Nanobody variants against a YdhG-like domain-containing protein

Target, a YdhG-like domain-containing protein from Gammaproteobacteria: MKSEIEAKFATYPAEAQRQLEAVRRLIFLVAEENHLGNVEETLKWGEASYLVKGGTTIRMDWKAKDPNAIKVCFHCQTRLIETFREIYQDEFEYEGKRAIVIPLDATLKEDPLGHCLQMALTYHSLKHRPLLGA

Starting nanobody, numbered sequentially along the chain: QLQLVESGGGLVQAGGSLRLSCTASGSADDMGWFRQGPGKEREFVAVIVVETGRTYYVDSVKGRFTISRDNAKNTLYLQMNSLKSEDTAVYYCAAIRIPDSITVYWGKGTRVTVSS

None of these binders has been made or assayed, so all structures and binding effects are computed predictions.

1. Q: What does I102Y, in the binder's CDR3, do? A: It is predicted to impair binding, so the starting design remains the current lead. I102 rests against the target's L80, T83 and Y123. Tyrosine may be too bulky there, but the variant cannot be placed reliably, leaving its contacts unknown.

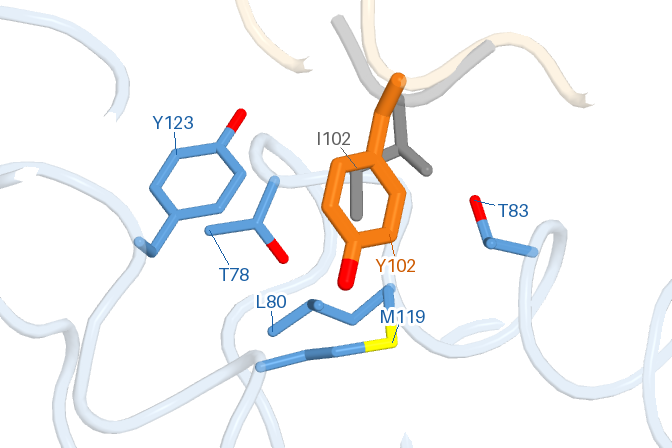
I102Y overlaid on the earlier pose, with the old side chain gray, the new one orange, and target residues L80, T83 and Y123 blue. Here and below, any dashes link polar atoms that lie close in one sampled model; the description keeps to bonds found in a majority of the models.

2. Q: How does I98M, also in CDR3, fare? A: It comes out ahead in the prediction and becomes the current lead. Isoleucine touches target M119, Y123 and L126, whereas methionine keeps only M119. Binder E51 gains a salt bridge to target K127, and binder I96 leaves target I87. A flexible, unbranched chain may fit this hydrophobic patch more easily, though the contacts do not establish that.

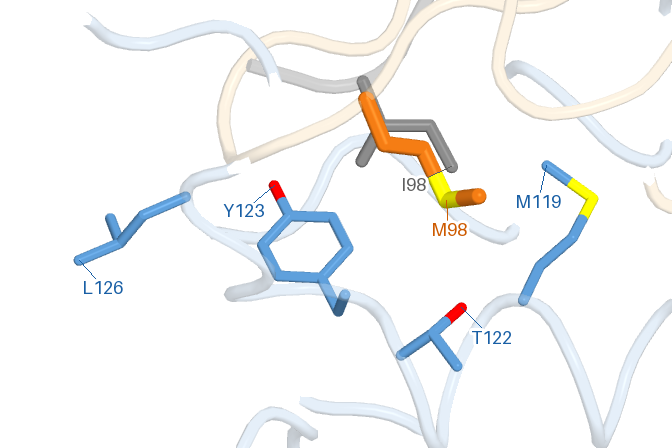
I98M with target residues M119, T122, Y123 and L126.

3. Q: What follows from S101E in CDR3? A: It is predicted to impair binding greatly and is dropped. Neither side chain holds a lasting contact with the target, yet the binder shifts, separating its D29, E51 and W106 from target H128, K127 and I87, respectively. The local contacts do not explain the movement.

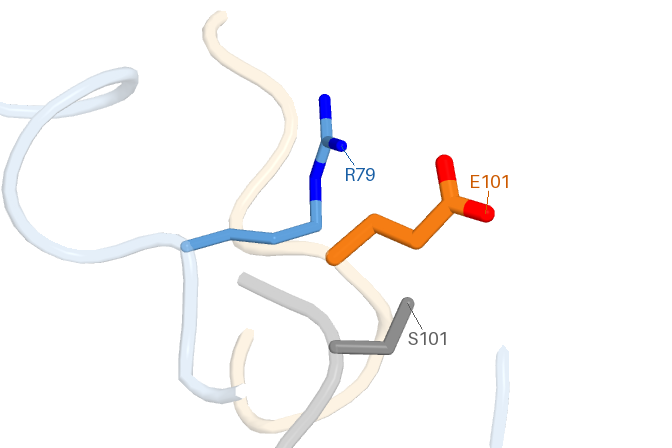
S101E with target residue R79.

4. Q: How does the CDR3 mutation P99D compare? A: It comes out far ahead in the prediction and is carried forward. Proline lies against target H124, while aspartate has no stable partner. Binder D29, R42 and M98 gain packing with target L126, Q89 and Y123, respectively, although binder E51 loses its bridge to K127. Removing proline may let the loop settle, or an acid may suit the target's nearby basic residues.

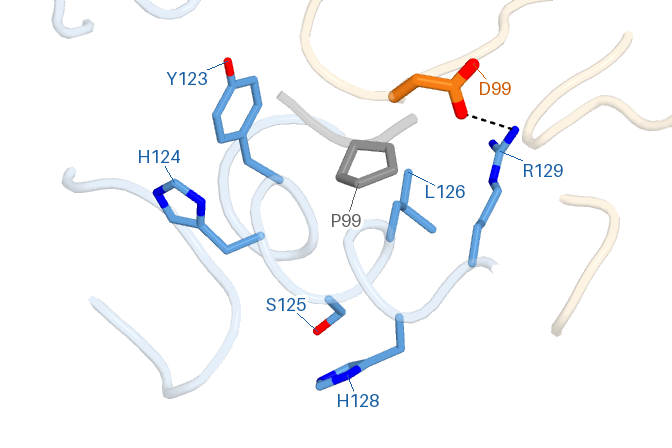
P99D with target residues Y123, H124, L126, H128 and R129.

5. Q: What is the effect of D29E in CDR1? A: Predicted binding is about the same, and D29 stays. Glutamate keeps the contact with target L126 but gives up the salt bridge to R129, which suggests that this bridge is dispensable.

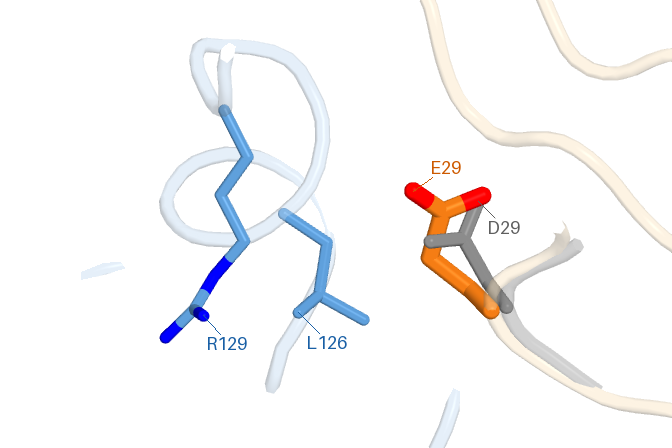
D29E with target residues L126 and R129.

6. Q: What about D30Y, next along CDR1? A: It falls far behind in the prediction and is set aside. Aspartate hydrogen-bonds to target H115; tyrosine instead meets I87 and L131 and bonds to the L131 backbone. The binder moves, and among other changes its R42 loses the hydrogen bond to the target's E86 backbone. The large ring probably cannot fit the earlier arrangement.

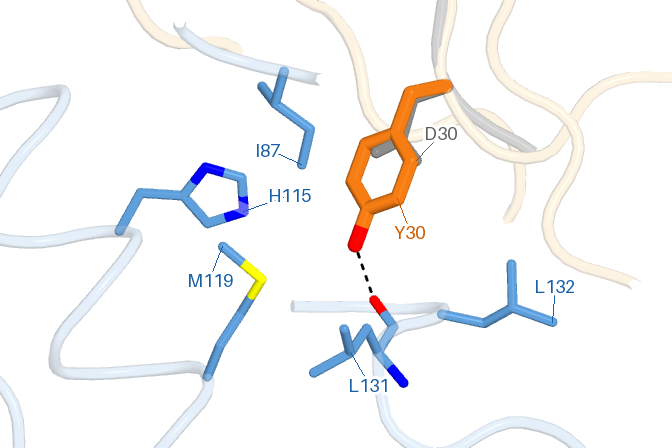
D30Y, with the old binder overlaid on the new pose, and target residues I87, H115, M119 and L131.

7. Q: How does R54V, in CDR2, turn out? A: It is predicted to improve binding and joins the current lead. Arginine's salt bridge to target E33 gives way to valine packing against E33 and N34. An exposed ion pair often contributes little, so a compact side chain may serve better against this helix.

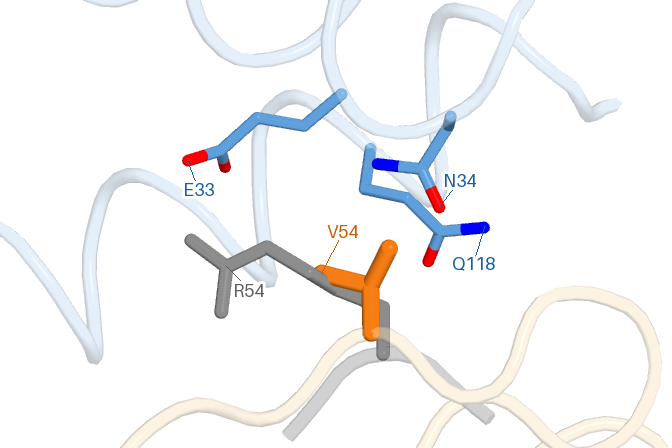
R54V with target residues E33, N34 and Q118.

8. Q: What does S101D do in CDR3? A: The prediction is essentially unchanged, and serine is retained. Aspartate adds a salt bridge to target R79 where serine has no regular partner, and binder R97 no longer sits near the like-charged target R129. The cost of stripping water from the acid may offset these gains. Negative charge alone seems not to explain the S101E result.

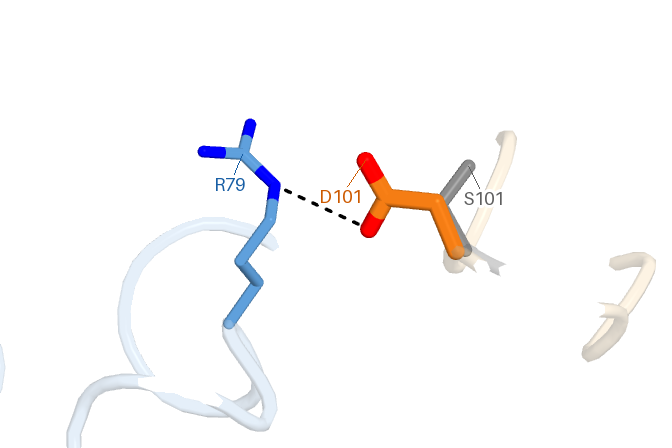
S101D with target residue R79.

9. Q: Where does D30H, in CDR1, rank? A: It comes out ahead in the prediction and is kept. Histidine hydrogen-bonds to target H115 just as aspartate does, so the contacts leave the gain unexplained. A modest ring may fill the space better, or a largely neutral group may be easier to bury.

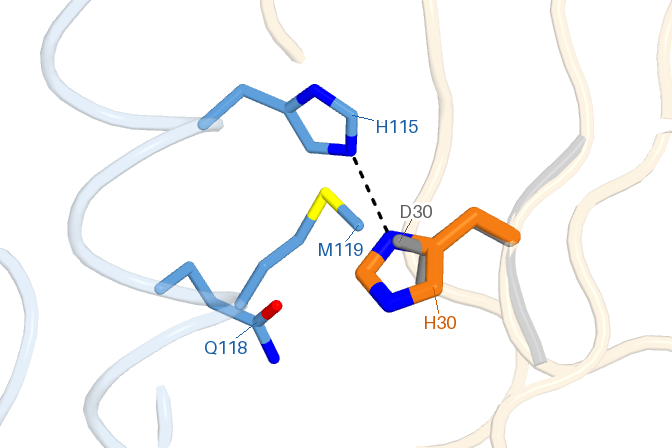
D30H with target residues H115, Q118 and M119.

10. Q: What happens with Y56H, at the edge of CDR2? A: It is predicted to impair binding, so tyrosine stays. Both rings lie on target D111, G114 and H115, and histidine adds hydrogen bonds to the side chain and backbone of D111. However, binder D59 now approaches that same acid. Repulsion and a smaller, more polar ring may outweigh the new bonds.

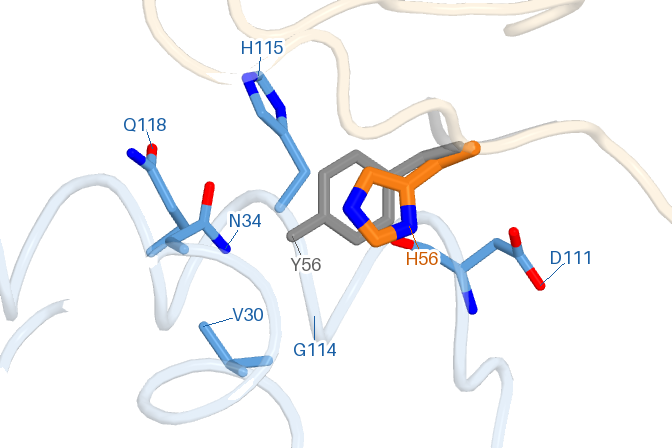
Y56H with target residues N34, D111, G114 and H115.

11. Q: How does R97V, in CDR3, compare? A: It finishes level in the prediction and is not adopted. Neither arginine nor valine engages the target consistently, so the positive charge appears to matter little.

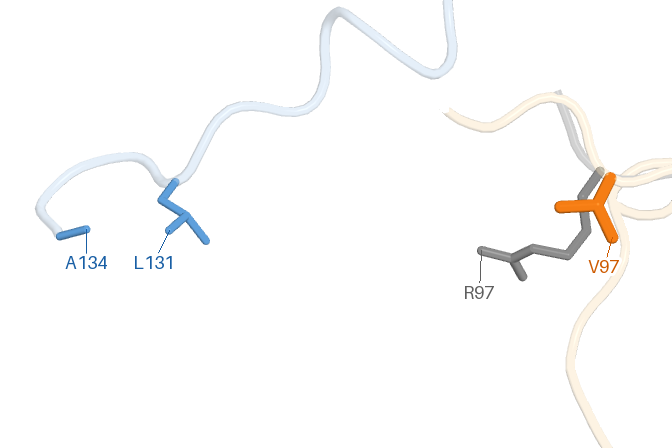
R97V with target residues L131 and A134.

12. Q: And R97Q at the same position? A: Predicted binding again holds steady, and R97 remains. Glutamine, like arginine, finds no lasting partner. Charged, polar and hydrophobic side chains fare alike here, as expected away from the contact surface.

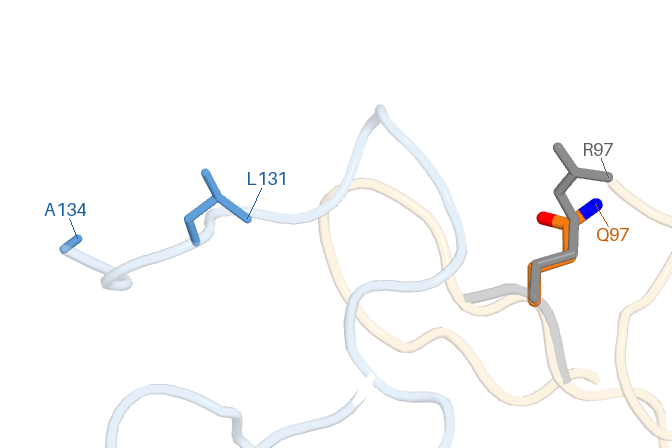
R97Q with target residues L131 and A134.

13. Q: What comes of H30K in CDR1? A: It is predicted to impair binding severely, and the current lead keeps histidine. Lysine still touches target H115 but hydrogen-bonds to Q118 instead. Binder I96 loses target M119, while binder K62 gains packing on target D111. Both lysine and tyrosine forfeit the H115 hydrogen bond, which points to that bond as important.

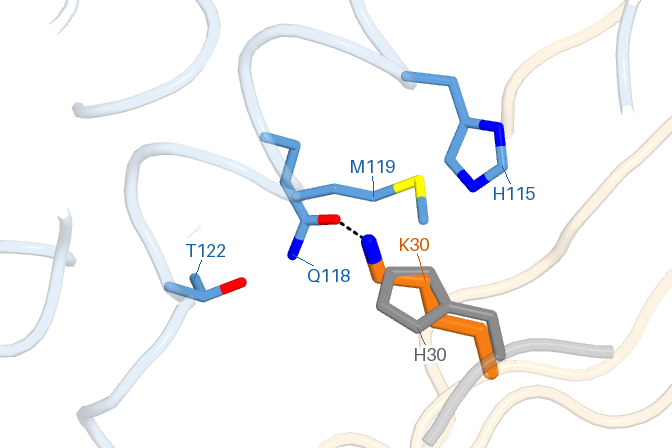
H30K with target residues H115, Q118, M119 and T122.

14. Q: How does Y56F fare at the edge of CDR2? A: It roughly ties with the current lead in the prediction, and Y56 stays. Phenylalanine covers the same target residues, D111, G114 and H115. Taken with Y56H, this suggests that the six-membered ring matters more than the hydroxyl.

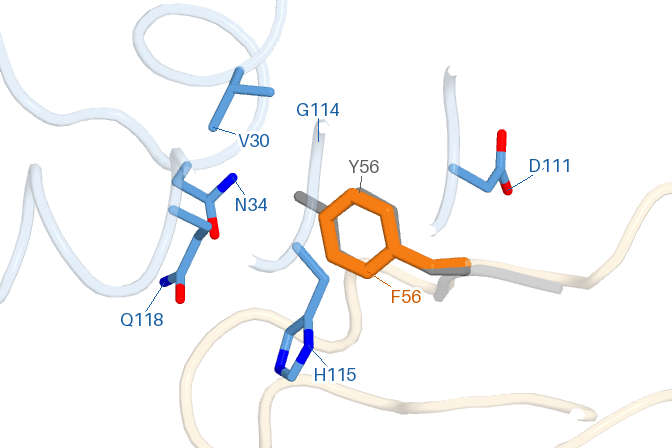
Y56F with target residues N34, D111, G114 and H115.

15. Q: What is the effect of D29I in CDR1? A: It comes out behind in the prediction and is discarded. Isoleucine leans on target L126 in place of the salt bridge to R129. Despite new contacts elsewhere, including binder H30 with target M119, binder T52 loses its hydrogen bond and packing with target N34. Since D29E sheds the bridge harmlessly, the likelier causes are the missing negative charge or the disturbance at T52.

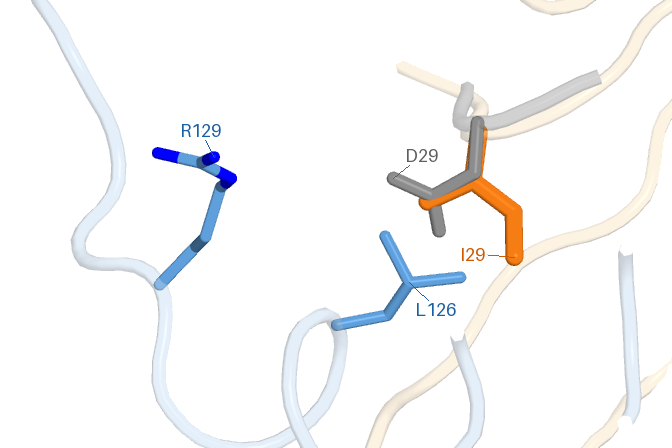
D29I with target residues L126 and R129.

16. Q: What does D100E do in CDR3? A: It makes no appreciable difference to predicted binding and is not kept. Neither acid contacts the target persistently, and a new contact between binder D29 and target H128 brings no evident benefit.

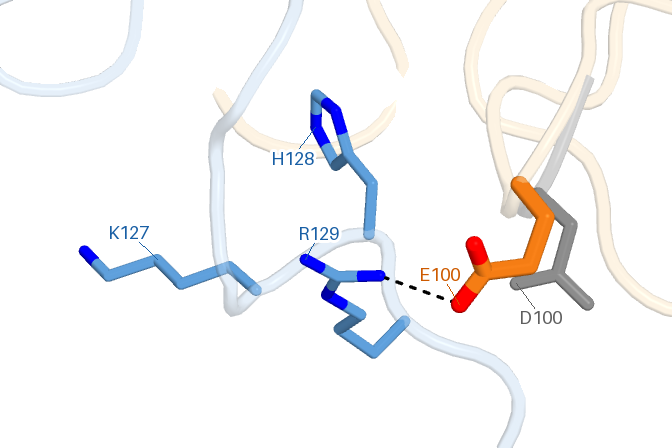
D100E with target residues K127, H128 and R129.

17. Q: How does the neighboring D99E compare? A: It is about even in the prediction, so D99 stays. Aspartate only grazes target H128, and glutamate brushes L126 and R129. Their similarity fits the idea that P99D acts through loop shape or general charge more than through a specific contact.

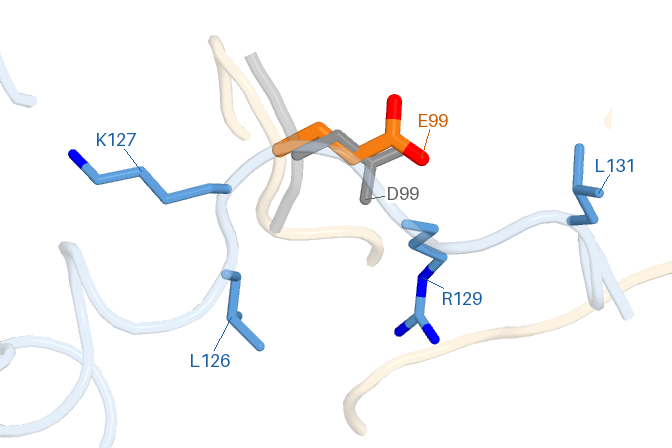
D99E with target residues L126, K127, R129 and L131.

The best design overall carries D30H/R54V/I98M/P99D. It comes out far ahead of the start in the prediction, with a confidently modelled interface.

Its sequence is: QLQLVESGGGLVQAGGSLRLSCTASGSADHMGWFRQGPGKEREFVAVIVVETGVTYYVDSVKGRFTISRDNAKNTLYLQMNSLKSEDTAVYYCAAIRMDDSITVYWGKGTRVTVSS

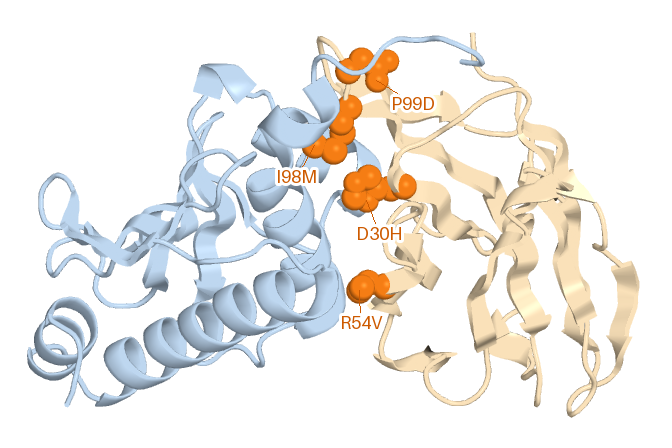
The final complex, with the target pale blue, the binder pale orange and the side chains of D30H/R54V/I98M/P99D as orange spheres.

The predictions favor a binder that covers the target's helices with hydrophobic side chains and well-placed hydrogen bonds. Around target H115, they prefer histidine at binder position 30 and tyrosine or phenylalanine at 56. Against target E33 and N34, valine at 54 is preferred to arginine, beside the hydrogen bond from binder T52. In CDR3, methionine at 98 and isoleucine at 102 cover target M119 and Y123, with I102 also reaching L80 and T83. Near the target's basic R129, either acid suits binder positions 29 and 99.

Other modelled contacts come from binder positions that are never varied: F34, V104 and W106 on target I87, F44 on target Y88 and P112, R42 and W106 bonding to target E86, and Y57 and K62 engaging target D111. Binder positions 97 and 100 tolerate the mutations tried.

The predictions disfavor tyrosine or lysine at binder position 30, glutamate at 101 and proline at 99 most strongly, followed by isoleucine at 29, histidine at 56 and tyrosine at 102. They give no automatic reward for an added salt bridge or hydrogen bond, and favor side chains that preserve the binder's pose and its hydrogen bond to target H115.